Mutations in a minibinder against a bacterial four helix bundle protein

Target, a bacterial four helix bundle protein: MNLEELEVYQLSMEFGENIWNIVAKWNYFEKDTVGKQLVKSADSIAANLSEGFGRYFYKENRQFCYYSRGSLFEARTWITKAHNRKLINENDFNKFIESLDYIGKKLNNYIKSIGKNQ

Starting binder: DERRERRRRRLRRLLRKAAEGIQARRERLQRAHKATKSPATKARLEAEFRRAAKKRLRTGQKLLRELRELS

All structures and effects on binding described here are computed, and none has been measured.

1. The first candidate carries L15M/L64E, with the starting binder as the template. L15, in the binder's first helix, only grazes target L3 and L6, while L64, in its second helix, lies against target L6, E7 and Q10. The candidate ranks far lower, and the template is kept. No reliable bound structure emerges. A glutamate at 64 would give up nonpolar contact with target L6 and bring negative charge near target E7, but the effects of the two mutations cannot be separated.

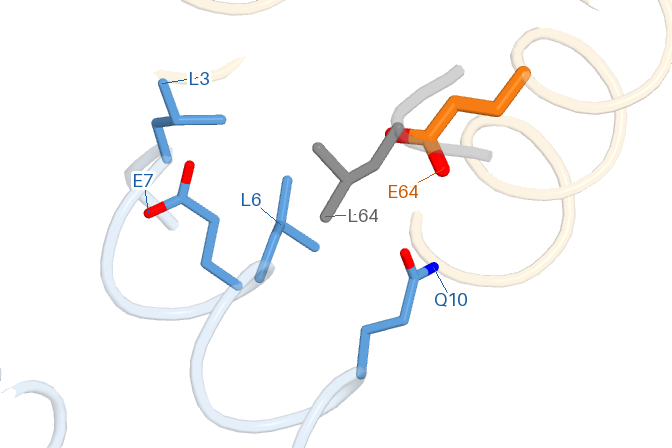
L64E is overlaid on the template's pose near target L3, L6, E7 and Q10, with the old side chain in gray, the new one in orange and target residues in blue. Each close-up shows one of several predicted models, with close polar atoms joined by dashes; the text counts only contacts that most of the models share.

2. L64R changes the same leucine on its own, placing a positive charge where the binder meets target L6, E7 and Q10. This is predicted to be severely damaging, and the leucine stays. The binder again has no dependable position on the target. Arginine could in principle pair with target E7, so the result suggests that nonpolar packing matters more here than complementary charge.

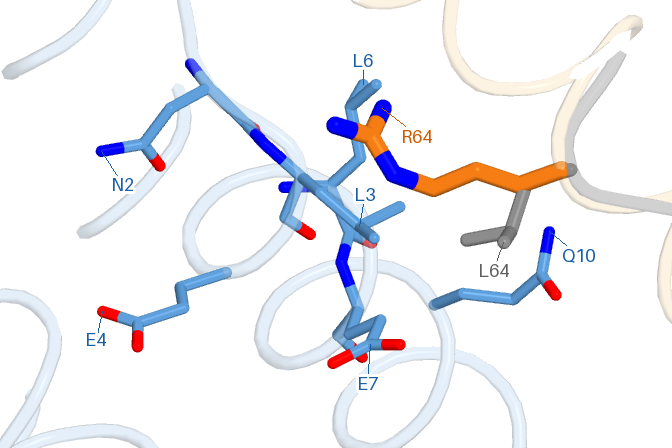
L64R is overlaid on the template's pose among target N2, L3, E4, L6, E7 and Q10.

3. A53K lengthens a small residue in the binder's second helix that rests on the target's F53. The candidate ranks far below the template and is set aside. Its binding mode is uncertain, leaving no new contacts to interpret. An alanine in direct contact implies that the helix passes close to the target, probably too close for a long, charged side chain.

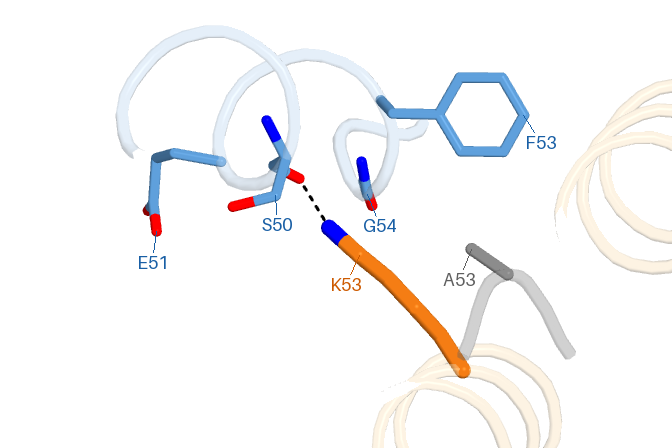
A53K is shown with target S50, E51, F53 and G54.

4. With L64H, a polar ring replaces the binder leucine that touches target L6, E7 and Q10. It ranks lower, though by less than the other candidates altered at this position, and the template is unchanged. The modelled complex is still unreliable. Histidine is usually neutral, which may soften the penalty, but like glutamate and arginine it is a poor substitute for a branched hydrocarbon beside target L6.

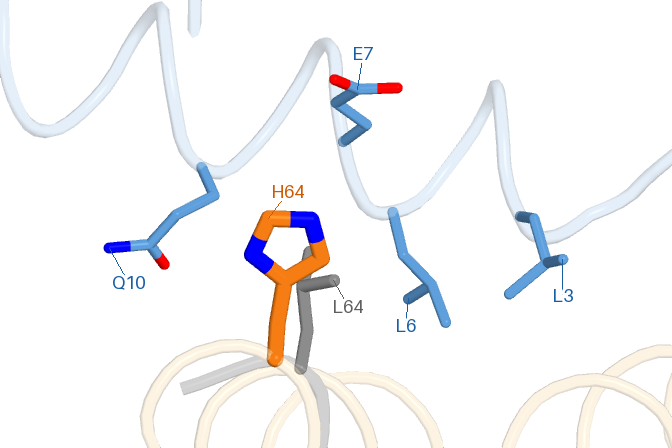
L64H is shown with target L3, L6, E7 and Q10.

5. The next candidate combines A19G/A53F. Binder A19, in the first helix, brushes target N2, and binder A53 sits against target F53. The pair is predicted to be highly damaging and is dropped. No convincing docked arrangement is found. A phenylalanine at 53 may crowd the spot where lysine also fares badly, and glycine tends to destabilize a helix, so either mutation or both could be responsible.

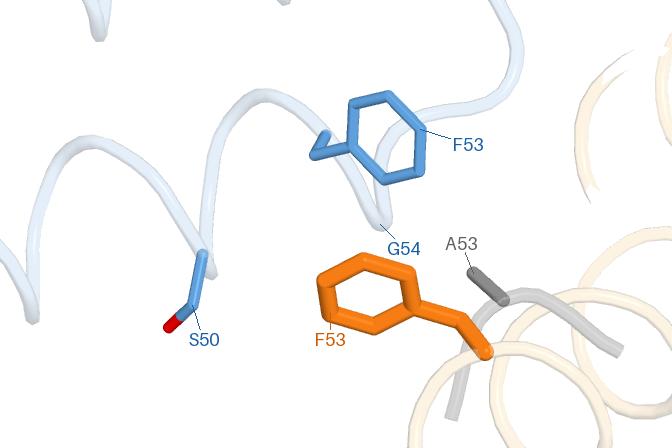
A53F is shown with target S50, F53 and G54.

6. A19L/R65E alters two peripheral binder residues: A19 makes slight contact with target N2, and R65, in the second helix, with target Q10. This candidate ranks much lower, so the starting binder remains the template. Its placement on the target is unresolved, and the light original contacts do not explain so large a loss. Added bulk near the target's N-terminus and the charge reversal at 65 are both possible causes.

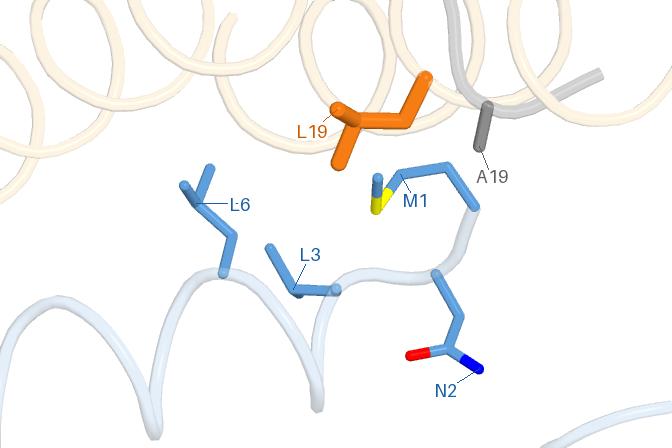
A19L is shown with target M1, N2, L3 and L6.

7. R10Y/R25K replaces two arginines in the binder's first helix, neither of which has a persistent contact with the target. The candidate ranks higher and becomes the template. Binder Y10 and K25 make no lasting contact either, so the interface offers no explanation. Thinning out the arginines of a very basic helix may help the binder's own fold, but neither mutation can be credited individually.

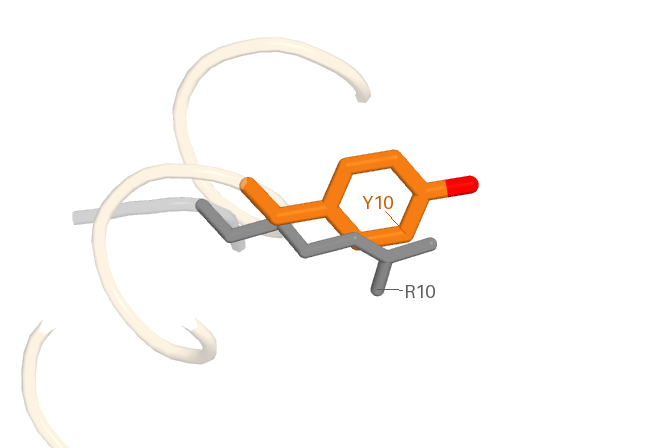
R10Y is shown with no target residue close enough to be drawn.

8. R56Y changes a residue in the binder's second helix that only skims target M1. The mutation is predicted to be strongly advantageous, and it joins R10Y/R25K in the template. The new binder Y56 lies against target E5 and L6 and forms a hydrogen bond to E5. Elsewhere, binder L15 settles onto target L3, while binder R26 loses its hydrogen bond to the backbone of the target's own Y56. Tyrosine probably suits this site because its ring covers nonpolar surface while its hydroxyl can satisfy the neighboring carboxylate, turning a nearly idle position into part of the interface.

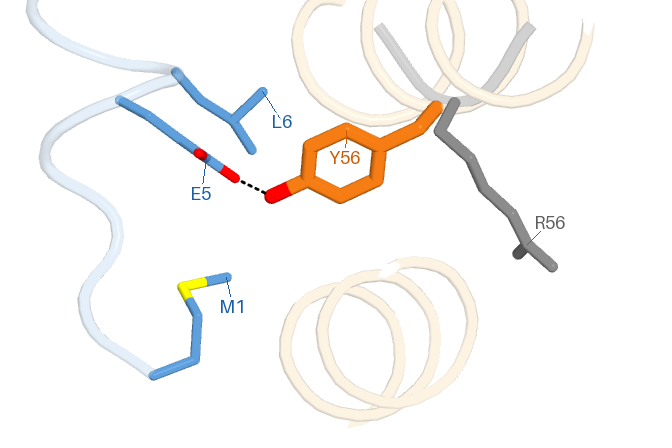
R56Y is shown with target M1, E5 and L6.

9. A53N puts a modestly larger, polar side chain at binder position 53, where the alanine in this template lightly touches target F53 and G54. It ranks lower, and the alanine is retained. The asparagine does contact target F53 and forms a hydrogen bond to its backbone. That bond evidently does not cover the cost, which may come from crowding and from partly burying an amide. Taken with the lysine and phenylalanine candidates, this points to a position that prefers to stay small.

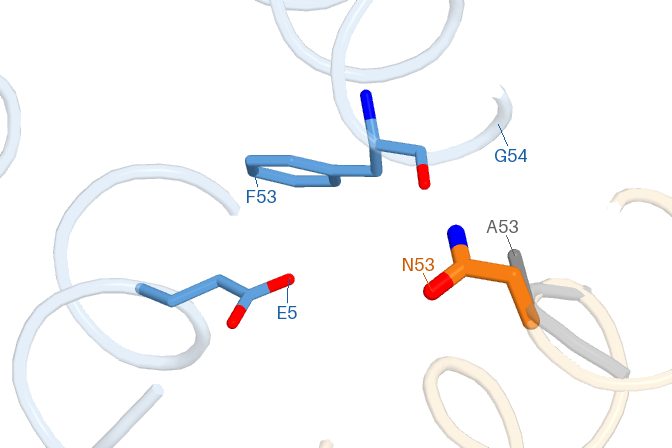
A53N is shown with target E5, F53 and G54.

10. A19E introduces an acid at a binder alanine that now rests on target M1. The change is predicted to be damaging and is not carried forward. Binder E19 contacts target N2 and forms a hydrogen bond to its backbone, in place of the contact with M1. The likely drawback is the exchange of a snug nonpolar contact for a longer, charged group near target E5. Once again, an added hydrogen bond does not bring a higher rank.

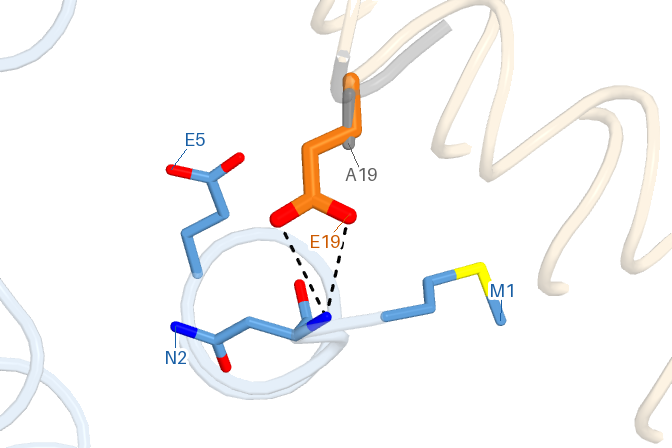
A19E is shown with target M1, N2 and E5.

11. F49M swaps a ring for a flexible chain in the binder's second helix, where F49 lies across target G54, R55 and Y56. The candidate ranks far lower, and the template stands. Of those partners, the methionine keeps only target Y56. Binder R26 also loses contact with target Y58, and binder L45 with target Y56. In return, binder R26 gains a hydrogen bond to the backbone of target F53, and binder L57 reaches target S50. The broad, flat ring seems to seat the binder on this loop in a way that a slimmer side chain cannot.

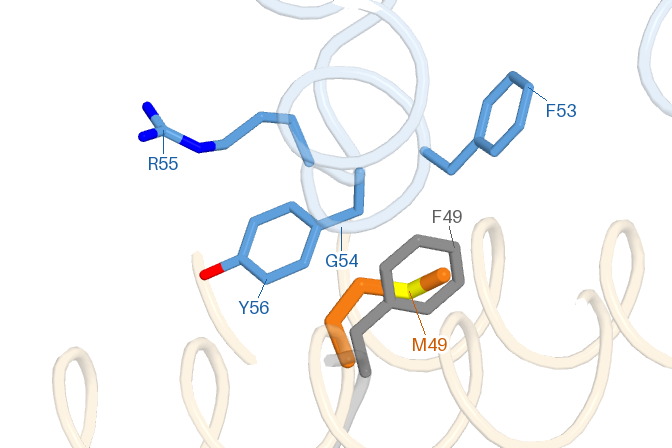
F49M is shown with target F53, G54, R55 and Y56.

12. F49I tries a compact, branched hydrocarbon in place of the same binder ring over target G54, R55 and Y56. This too is predicted to be very damaging, so F49 stays. No trustworthy complex is obtained. Isoleucine is hydrophobic but shorter than phenylalanine and not planar, which supports the inference that this site needs shape and reach as well as nonpolar character.

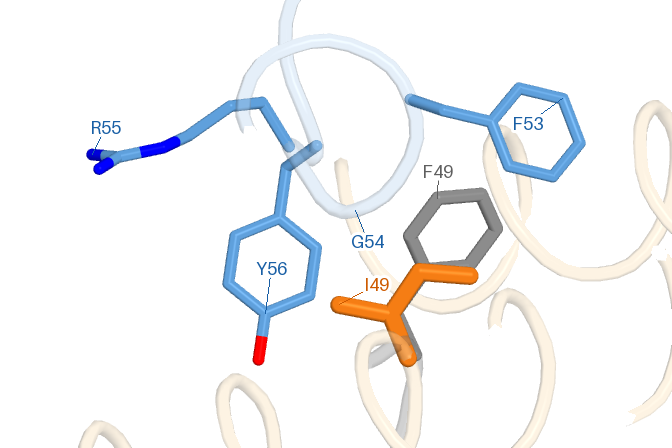
F49I is shown with target F53, G54, R55 and Y56.

13. R26A shortens an arginine in the binder's first helix that forms a hydrogen bond to the backbone of target R55 and lies against target Y56 and Y58. The candidate ranks well below the template, by a large margin, and is discarded. The binder no longer adopts a well-defined bound position. Arginine offers both a long stem to lay against tyrosine rings and a tip that donates hydrogen bonds. Alanine supplies neither, probably leaving the target loop without an important support.

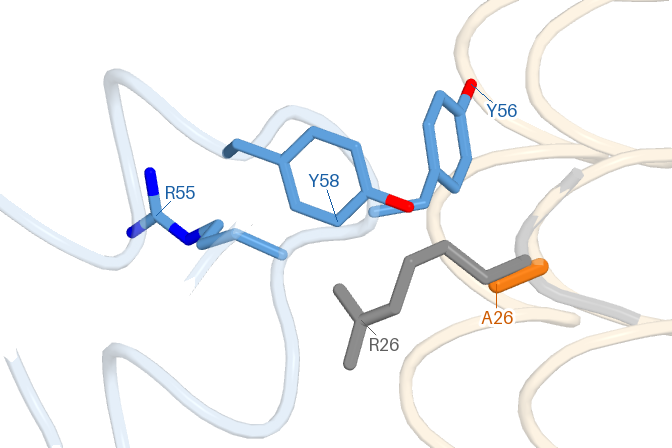
R26A is overlaid on the template's pose near target R55, Y56 and Y58.

14. K42W/F49T changes two residues of the binder's second helix. K42 is in marginal contact with target Y56, and F49 covers target G54, R55 and Y56. Together the mutations are predicted to be severely damaging, and neither is kept. The bound arrangement is too uncertain to read. Losing the ring at 49 could account for the result, as it does with methionine and isoleucine, so little can be concluded about tryptophan at 42.

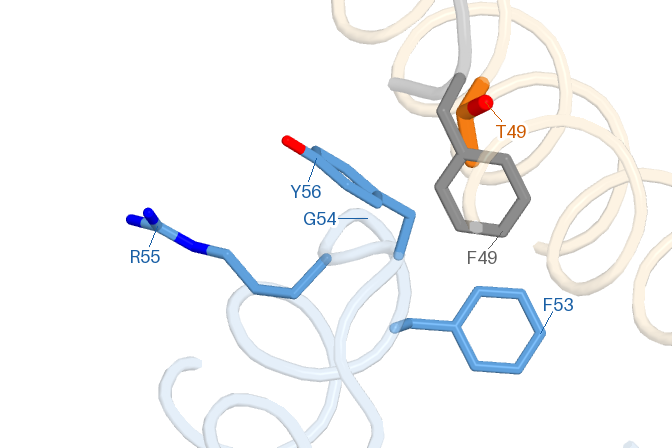
F49T is shown with target F53, G54, R55 and Y56.

15. T41E adds a negative charge in the binder's second helix, at a residue with no consistent target contact. It ranks higher, and the template now takes on E41. The glutamate also stays clear of the target, but the interface shifts: binder I22 and Y56 gain contact with target F53, and binder L57 with target S50. Meanwhile binder R26 loses its hydrogen bond to the backbone of target R55, and binder R50 moves off target G54. The benefit is presumably indirect, since glutamate favors a helix more than threonine does and offsets some of the binder's positive charge.

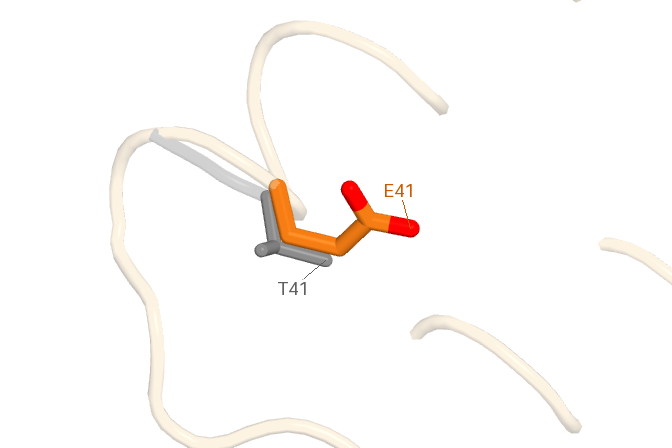
T41E is shown with no target residue close enough to be drawn.

16. L57S places a small polar residue in the binder's second helix, where the leucine spans target Y9, S50 and F53. The candidate ranks far lower, leaving the template as it is. The serine touches only target F53. Binder I22 loses contact with target F53 and binder Q61 no longer packs against target Q10, although binder R26 recovers its hydrogen bond to the backbone of target R55. Leucine probably fills the space beside the target's aromatic rings, and serine leaves a gap that loosens nearby packing.

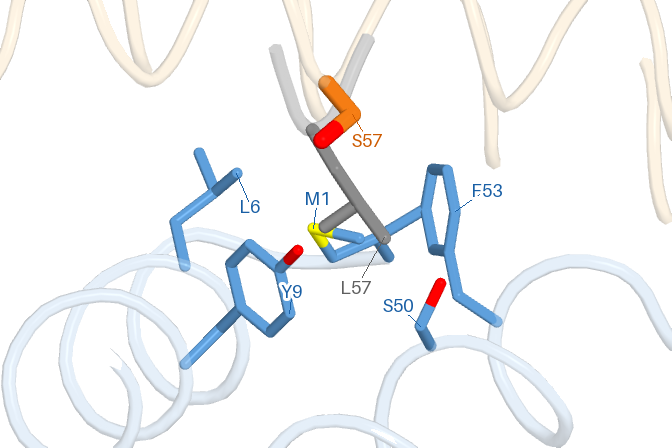
L57S is shown with target M1, L6, Y9, S50 and F53.

The best design is candidate 15, which carries R10Y/R25K/T41E/R56Y. It ranks far higher than the starting binder, and its interface is predicted with confidence.

Final binder: DERRERRRRYLRRLLRKAAEGIQAKRERLQRAHKATKSPAEKARLEAEFRRAAKKYLRTGQKLLRELRELS

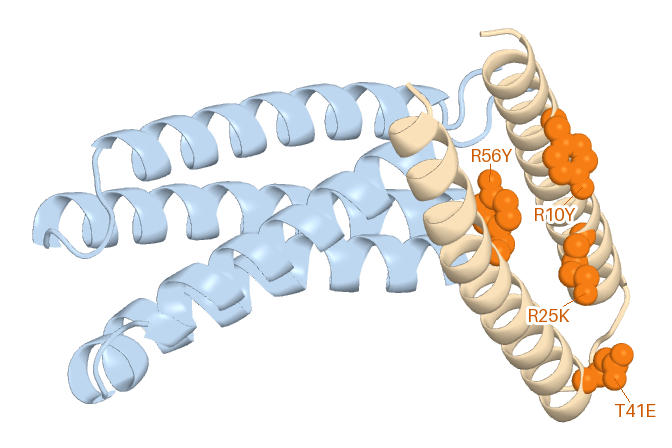
The whole final complex is shown with the target in pale blue, the binder in pale orange and the side chains that differ from the start as orange spheres.

On this target, the predictions favor a binder that covers both the loop from R55 to F57, with its flanking residues, and the helical face bearing E5, L6, Y9 and Q10. At the loop, they favor a flat aromatic ring at binder 49 over target G54, R55 and Y56, and an arginine at binder 26 against target F53, Y56 and Y58. Binder Q30 and H33 also form hydrogen bonds with target Y56, and binder Q23 with target Y58, although no candidate tests these residues.

On the helical face, the favored residues are a tyrosine at binder 56 beside target E5, L6 and F53, a leucine at binder 57 against target Y9, S50 and F53, and a leucine at binder 64 against target L6 and Q10. Binder Q61 and R68, also untested, engage target Q10, and R68 forms a salt bridge with target E14. Alanine remains the preferred residue among those tried at binder 19 and 53.

The predictions argue against polar or charged replacements for the leucines at 57 and 64, against removing the ring at 49 or shortening R26, and against enlarging 19 or 53 even when a hydrogen bond is gained. Positions away from the target are worth varying too, since R10Y/R25K and T41E rank higher without making steady contacts of their own.